Designing an antibody Fv against a bacterial TPM domain-containing protein

This site poses a problem of mixed chemistry. Lysines, arginines and histidines lie close to exposed hydrophobic side chains, on a surface built largely from loops and helices. A binder has to cover the nonpolar parts without leaving nearby polar groups short of partners. Every structure and outcome below is computed, and no binding has been measured.

Target: MRWYKNIYLGDNARKKKSAIIAKAEAHRFQHDIYFIVLSSTEGNLLEMMSAVQLLQPHYRQPYVWEKLFVVGIAKGYDEAVMTMAAVITDTYNATGAFDVAEYLGIRVDA

Starting Fv: VH: QVQLVQSGPEVKKPGTSMKISCKASGFTFTDASIQWVRQARGQRLEWIGWINAENGKTNYAQKFQERVTITRDMSTSTAYMELSSLRSEDTAVYYCAASTDDGLLLEYWGQGTLVTVSS VL: DIQMTQSPSSLSASVGDRVTITCRASQSVDFLLNWYQQKPGRAPKLLIYAADILESGVPSRFSGSGSGTDFTLTISSLQPEDFATYYCQQVYSGRRTFGQGTKLEIK

Folding the sequences together gives this model.
């Protein structure tokens, strides 16, 4: 799992950023925590995934886990929707398209 | 080291109320949820409810919803569970338990408090 | 509330045996199921969370599996200290519920 250096943070997640990241890497339960993840599939889309959802065995497999690139963290579903919308809106306003990786300066090769 | 220390045993008459304390130490109290579980002698564990220590929000099992109140005092890092309209079937050991991971686990447990309800 | 039913209610086994305990939910709880061990006169202890993740310090002879409605706790080689009652708990609902317990006795 990789984390964007300038990650988008919902207001309720901001003060707990380091704890949220540490718990995710340790595969701990985190109620009401959501990650905005850059999709590795076609279309270069974002996915909203709960911290609890990431505990599923499928996501814990190394070949899945290492491809997860988190660009946002939120506490609460509504905050997660707004955080995802902020990433998409910033990308579109800056580029006229939905290439989130390009807008954020994320090098897929890095 | 994480510790949950509960108040001592109580003997109560039917129709009265009881209130148990659970004092936490060894972690940031406002990061935790405090949950309450009881066990009558030789019986299963029963989940009673929980409180979010940061914002005081509670959720109760349906069986207890009309009789239980869970509170906390952030200044003393202490949670409380009050059960009203006591009956003989409320005789049990009452546990508090805590998690710093938003209340999906019961990681740390208090020593238990025996409450006996008899006439 | 979601009802959790464990099977068997009790069992006896010898040291070194492989033991399995099942837990069934009245509706899907996805993978949001925890297992606890309780020894007589003591508070319960967390063993497994999220169906199959071992809590820190729990011996590797313990394992969990399942999703949806059917879950299994396995002890691969029973030790004398494993004499206890085992409880499953669903945490899918905001109103958690425990199974009735499985008492494991050492022959």
């Amino acid at each position: 799992m990789r984390w964007y250096k300038n990650i988008y943070l919902g207001d309720n997640a901001r003060k707990k950023k380091s704890a949220i990241i540490a718990k995710a890497e340790a595969h701990r339960f985190q109620h009401d925590i959501y990650f905005i993840v850059l999709s590795s599939t076609e279309g270069n889309l974002l996915e909203m995934m709960s911290a609890v959802q990431l505990l599923q065995p499928h996501y814990r497999q190394p070949y899945v886990w290492e491809k997860l690139f988190v660009v946002g963290i939120a506490k609460g579903y509504d905050e997660a929707v707004m955080t995802m919308a902020a990433v998409i809106t910033d990308t579109y306003n800056a580029t006229g398209a939905f290439d989130v990786a390009e807008y954020l300066g994320i090098r897929v090769d890095a | 080291q994480v510790q949950l220390v509960q108040s001592g045993p109580e003997v109560k008459k039917p129709g009265t109320s009881m209130k148990i304390s659970c004092k936490a130490s060894g972690f940031t109290f406002t990061d935790a949820s405090i949950q309450w579980v009881r066990q009558a002698r030789g019986q299963r564990l029963e989940w009673i409810g929980w409180i979010n220590a940061e914002n005081g929000k509670t959720n109760y099992a349906q069986k207890f919803q009309e009789r239980v109140t869970i509170t906390r005092d952030m200044s003393t890092s202490t949670a409380y569970m009050e059960l009203s309209s006591l009956r003989s079937e409320d005789t049990a050991v009452y546990y508090c338990a805590a998690s710093t991971d938003d209340g999906l686990l019961l990681e740390y447990w208090g020593q238990g408090t025996l409450v006996t309800v008899s006439s | 509330d979601i009802q959790m039913t464990q099977s068997p209610s009790s069992l006896s086994a010898s040291v070194g045996d492989r033991v399995t305990i099942t837990c069934r939910a009245s509706q899907s709880v996805d993978f949001l199921l925890n297992w606890y061990q309780q020894k007589p006169g003591r508070a319960p202890k967390l063993l497994i969370y999220a169906a199959d993740i071992l809590e820190s310090g729990v011996p590797s002879r313990f394992s969990g599996s399942g999703s949806g409605t059917d879950f299994t706790l396995t002890i691969s080689s029973l030790q004398p200290e494993d004499f206890a009652t085992y409880y499953c708990q669903q945490v899918y609902s905001g109103r958690r519920t425990f199974g009735q317990g499985t008492k494991l006795e050492i022959k």

Residues are numbered sequentially along each chain, rather than by an antibody convention. At the start, heavy CDR-H3 meets target K23, R28, F29 and H31, while heavy E54 pairs with target K16. The light chain covers target H27, R28, F29, V52, L55, Q56 and R60.

1. Light Y49A brings a possible loss of affinity, by prediction. This framework tyrosine hydrogen-bonds to the backbone of target H27 and lays its ring against target R28 and F29. With alanine, the complex cannot be modelled confidently, probably because a methyl group supplies neither the polar tip nor the broad face.

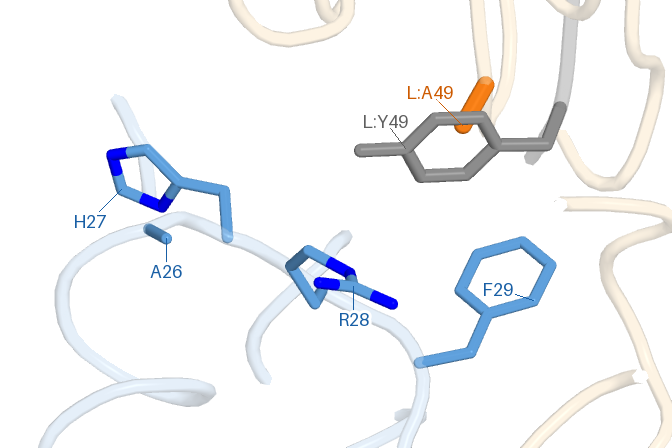
Light Y49A near target H27, R28 and F29, with the old side chain in gray, the new one in orange and target residues in blue. Dashes in these pictures mark polar contacts in a single prediction; the text follows the consensus of the predictions, so the two can differ.

2. Heavy D101E, light Y49V and light D52Q together are predicted to make a looser binder. Heavy D101, in CDR-H3, forms salt bridges with target K23 and R28, and light D52, in CDR-L2, forms one with target R60. The variant lengthens the first acid, neutralizes the second and removes the tyrosine ring. Its placement is uncertain, and any of these changes could be responsible.

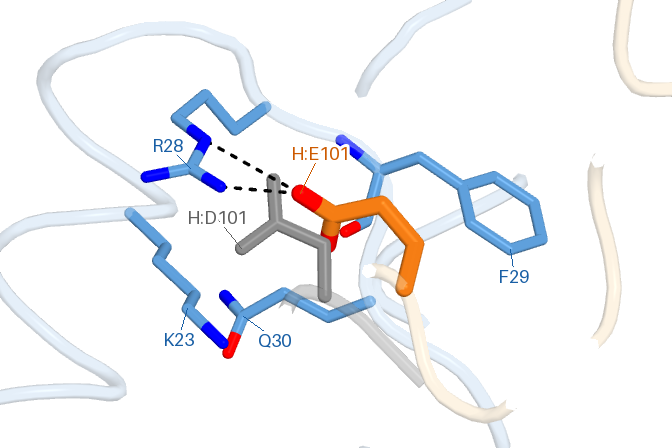
Heavy D101E with target K23, R28, F29 and Q30.

3. If heavy L105I is made, binding is expected to be comparable. Leucine and isoleucine both rest against target F29, so this CDR-H3 position appears to tolerate a shift in branching. The starting design is kept.

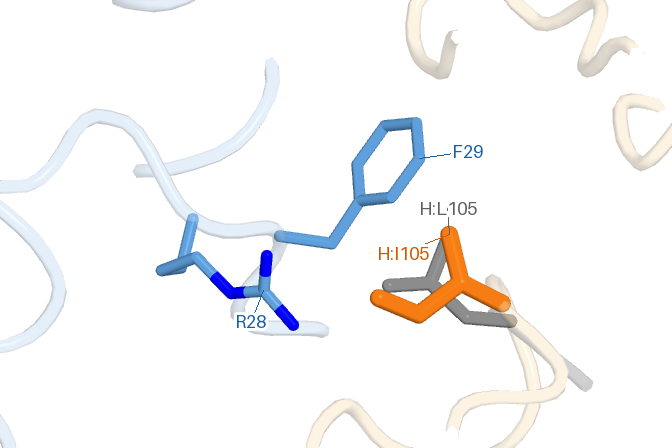
Heavy L105I beside target R28 and F29.

4. With heavy D102S, light N34G and light A50L, the predicted interface is worse. Heavy D102 lies against target H31 and hydrogen-bonds to its backbone. Light A50 contacts target F29, which light N34 only grazes. No reliable arrangement emerges for the variant. Leucine might crowd the ring, but its effect cannot be separated from the other two.

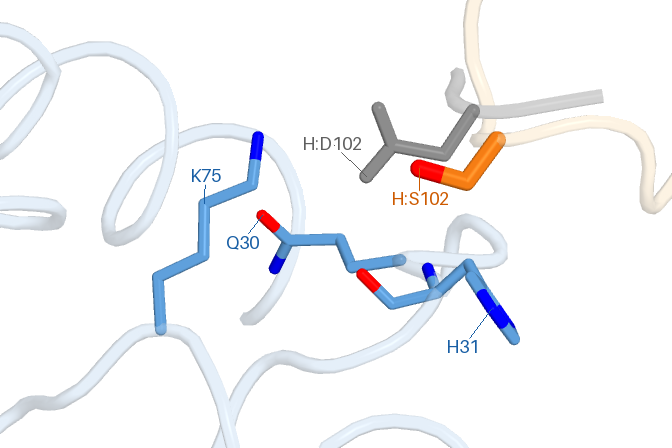
Heavy D102S near target Q30, H31 and K75, with the variant overlaid on the earlier design's pose.

5. Of the best design so far and the light L32A variant, the former is the better predicted binder. This CDR-L1 leucine spans target F29 and V52. Alanine leaves the docking uncertain, plausibly because it is too short to fill the space between them.

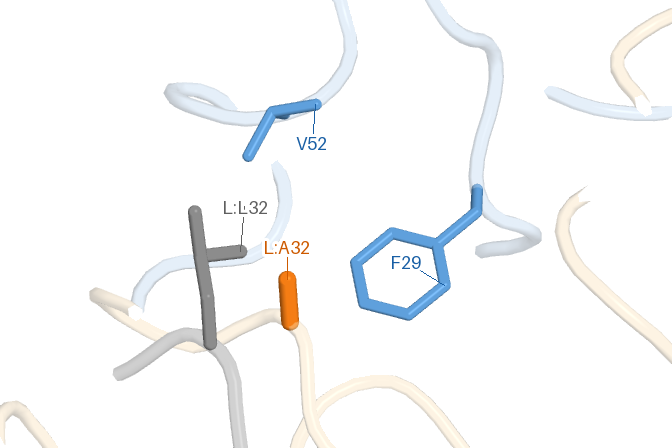
Light L32A with target F29 and V52.

6. Heavy D101N, light F31S and light D52M signal a large predicted loss of affinity. They remove the charges that pair with target K23, R28 and R60, along with the CDR-L1 ring that covers target V52, L55 and Q56. The model finds no dependable fit, and the ionic and hydrophobic losses cannot be weighed separately.

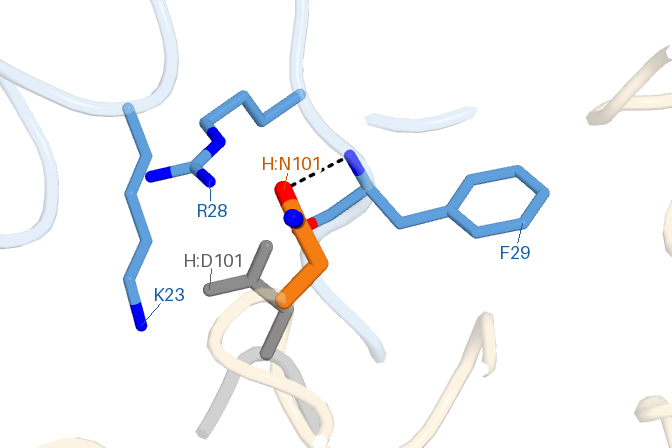
Heavy D101N near target K23, R28 and F29.

7. Heavy L104Y likely makes a much tighter binder in the model. The CDR-H3 leucine contacts only target F29, whereas tyrosine reaches F29, H31 and V52. Its larger, flat side chain seems to join these residues into one covered patch, outweighing the loss of the salt bridge between heavy D101 and target K23. This variant becomes the best design so far.

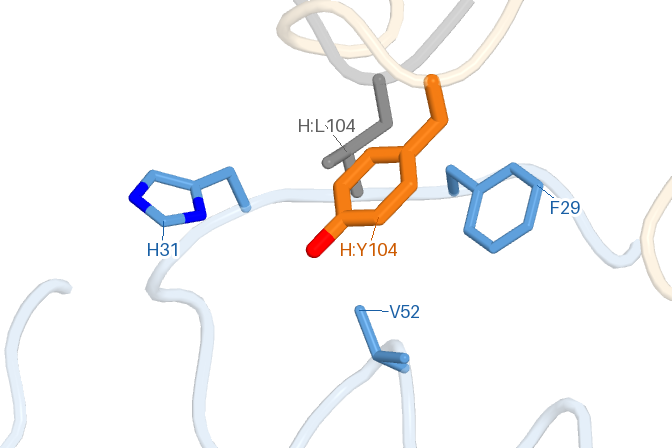
Heavy L104Y among target F29, H31 and V52.

8. If heavy D102G is added, binding is predicted to be better. The aspartate's hydrogen bond to target H31 disappears, and glycine hardly meets that residue. However, the backbone of heavy D101 now bonds to the backbone of target H31, and light Y49 gains a hydrogen bond to target R28. Glycine may let the loop settle into a more favorable shape. The mutation is carried forward.

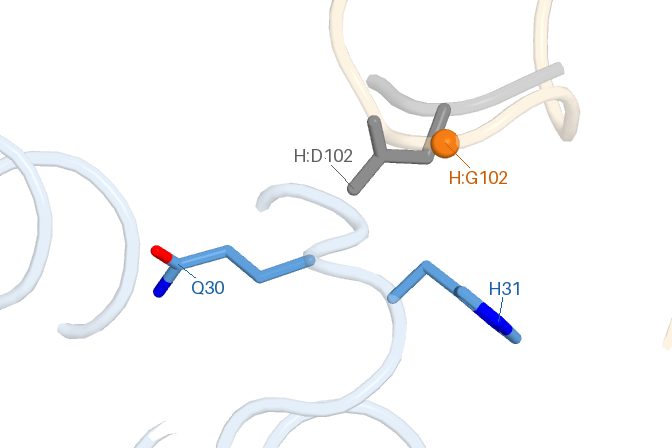
Heavy D102G beside target Q30 and H31.

9. With heavy G103P, heavy L105I and light I53L, the computed interface is better. Heavy G103 has no steady contact, but proline presses against target H31 and may stiffen CDR-H3. Heavy I105 still meets target F29, and light L53, like the isoleucine it replaces, lies against target R60. Elsewhere, heavy W50 reaches target H31 and heavy E54 pairs with target K75. Heavy D101 regains its salt bridge to target K23 while losing its backbone bond to target H31. Heavy L105I was neutral on the starting design, but no single mutation can be credited here. All three are kept.

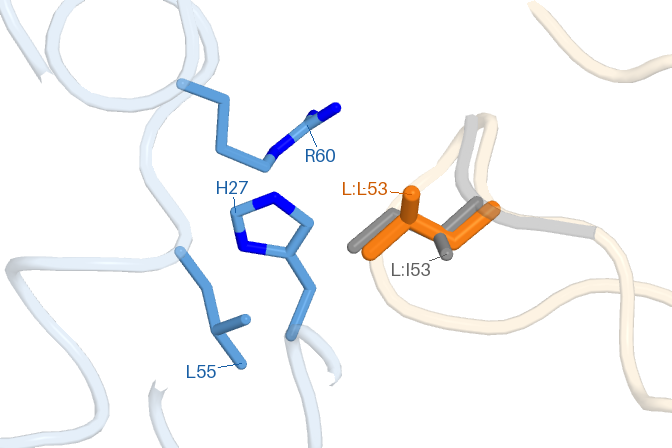
Light I53L with target H27, L55 and R60.

10. Between the best design so far and a variant with heavy Y104V, light F31V and light D52W, the former is by far the better predicted binder. Valines replace the ring on target F29, H31 and V52 and the ring on target V52, L55, Q56 and P57. Tryptophan cannot keep the salt bridge to target R60. Any of these losses might explain why the variant has no well-defined placement.

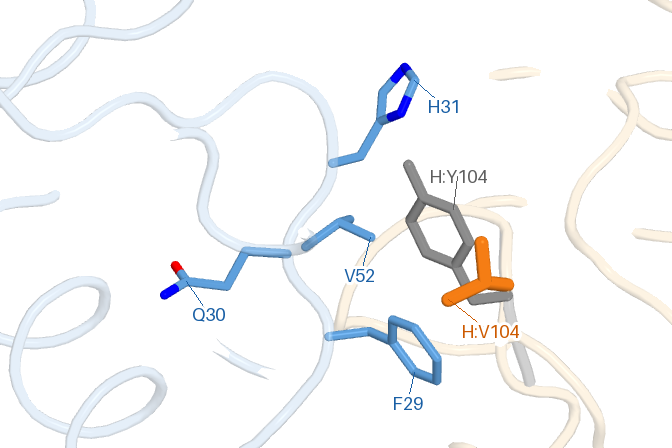
Heavy Y104V near target F29, Q30, H31 and V52, with the variant superimposed on the earlier design's pose.

11. Light L53N carries a possible loss of predicted affinity. This CDR-L2 leucine rests on target R60, whereas asparagine only brushes target H27 and R60, and light Y49 loses its hydrogen bond to target R28. Arginine has a hydrocarbon stem and a flat head, which a nonpolar neighbor probably covers better than a small amide does.

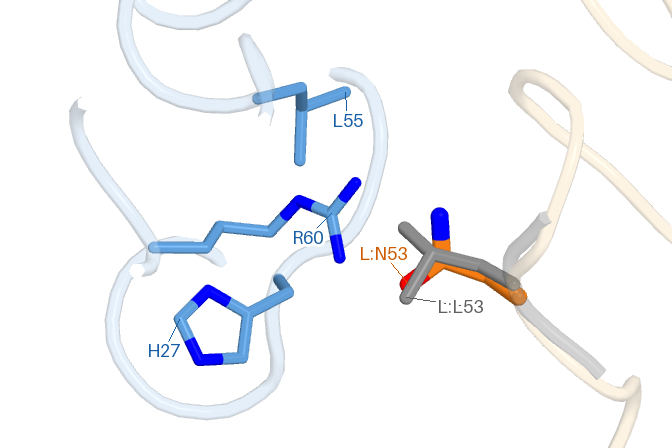
Light L53N beside target H27, L55 and R60.

12. Heavy Y104H, light N34F and light D52Y are expected to make a much looser binder. They put a smaller, more polar ring on the patch around target F29, add bulk where light N34 just reaches that residue, and remove the acid paired with target R60. The binding geometry becomes uncertain, and no one cause can be singled out.

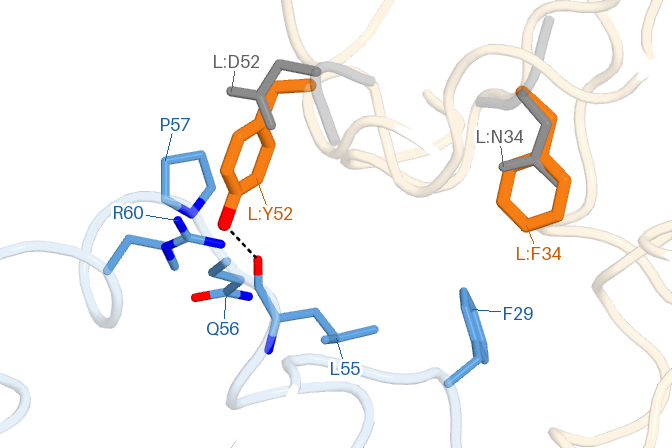
Light D52Y and N34F with target F29, L55, Q56, P57 and R60.

13. If light L53D is made, predicted binding is far poorer. An acid beside target R60 might seem attractive, yet the leucine contact gives way to a complex that cannot be placed with confidence. Light D52 already pairs with that arginine, so a second carboxylate may repel the first while giving up nonpolar contact. Taken with the asparagine variant, this suggests that the position prefers a hydrophobic side chain.

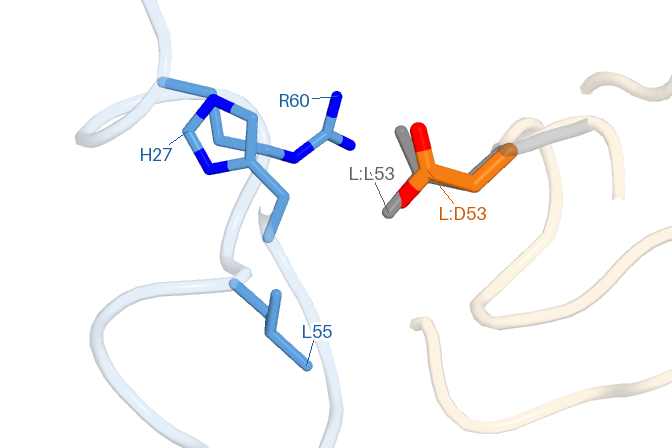
Light L53D near target H27, L55 and R60, with the variant laid over the earlier design's pose.

14. With light L32F, the modelled interface is worse. Phenylalanine contacts target F29 and V52 just as leucine does, but heavy W50 loses touch with target H31. The local contacts do not explain the result, though the larger ring may nudge the Fv out of position. Since alanine also fares worse, leucine seems about the right size.

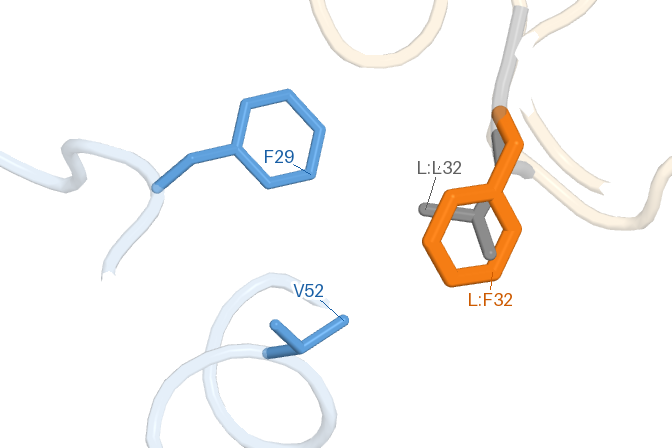
Light L32F with target F29 and V52.

15. Of the best design so far and a variant with heavy Y104L, light F31Y and light L32Y, the former is predicted to bind far better. The variant reverses the favorable tyrosine mutation, adds a hydroxyl to the ring on target V52, L55, Q56 and P57, and enlarges the side chain between target F29 and V52. Its docking is unresolved. The earlier single mutations cast suspicion on heavy 104 and light 32, while light F31Y has no separate test.

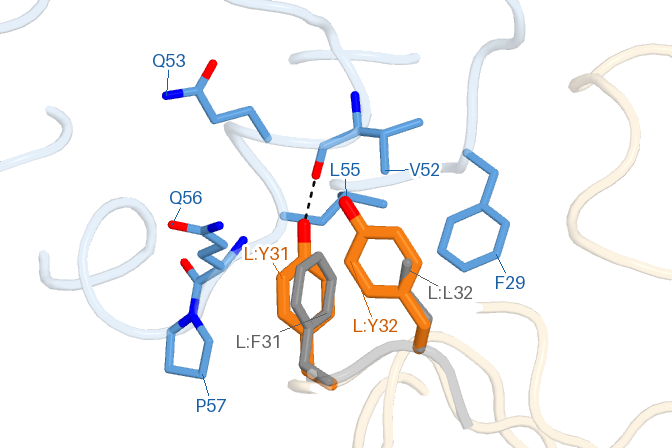
Light F31Y and L32Y near target F29, V52, Q53, L55, Q56 and P57.

The best design overall is variant 9, which carries heavy D102G, G103P, L104Y and L105I together with light I53L. Its interface is modelled with confidence, and it is predicted to bind far better than the starting Fv.

Final Fv: VH: QVQLVQSGPEVKKPGTSMKISCKASGFTFTDASIQWVRQARGQRLEWIGWINAENGKTNYAQKFQERVTITRDMSTSTAYMELSSLRSEDTAVYYCAASTDGPYILEYWGQGTLVTVSS VL: DIQMTQSPSSLSASVGDRVTITCRASQSVDFLLNWYQQKPGRAPKLLIYAADLLESGVPSRFSGSGSGTDFTLTISSLQPEDFATYYCQQVYSGRRTFGQGTKLEIK

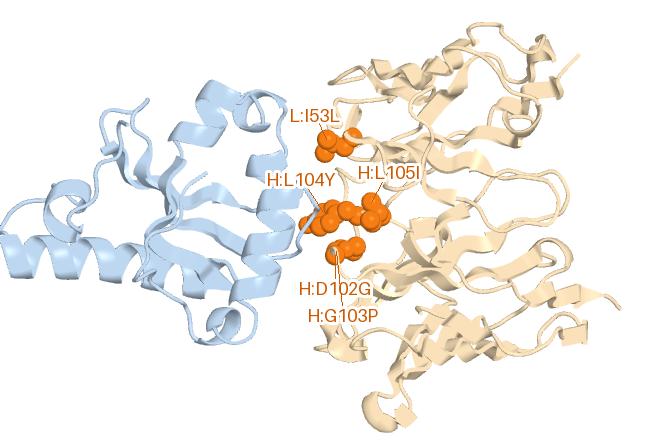
The whole final complex, with the target in pale blue, the binder in pale orange and the side chains that differ from the start as orange spheres.

The predictions favor a binder that encloses target F29 and its neighbors H31 and V52. Heavy 104 does best with a large aromatic side chain, tyrosine among those tried. Light Y49 offers both a ring and hydrogen bonds, light 32 prefers leucine, and heavy 105 accepts leucine or isoleucine. In CDR-H3, glycine is favored at heavy 102, and proline at heavy 103 fits against target H31, although its own contribution is not isolated.

Around this center, acids meet the target's positive charges: heavy D31 pairs with target K16, heavy E54 with K75, heavy D101 with K23 and R28, heavy E107 and light E55 with R28, and light D52 with R60. Heavy D101, light D52 and light F31 look worth keeping, with the caution that they change only in combinations. The predictions argue against trimming light Y49 or L32 to alanine, enlarging light L32 to an aromatic ring, and putting a small polar or acidic side chain at light 53, where a branched hydrophobic residue suits target R60 better.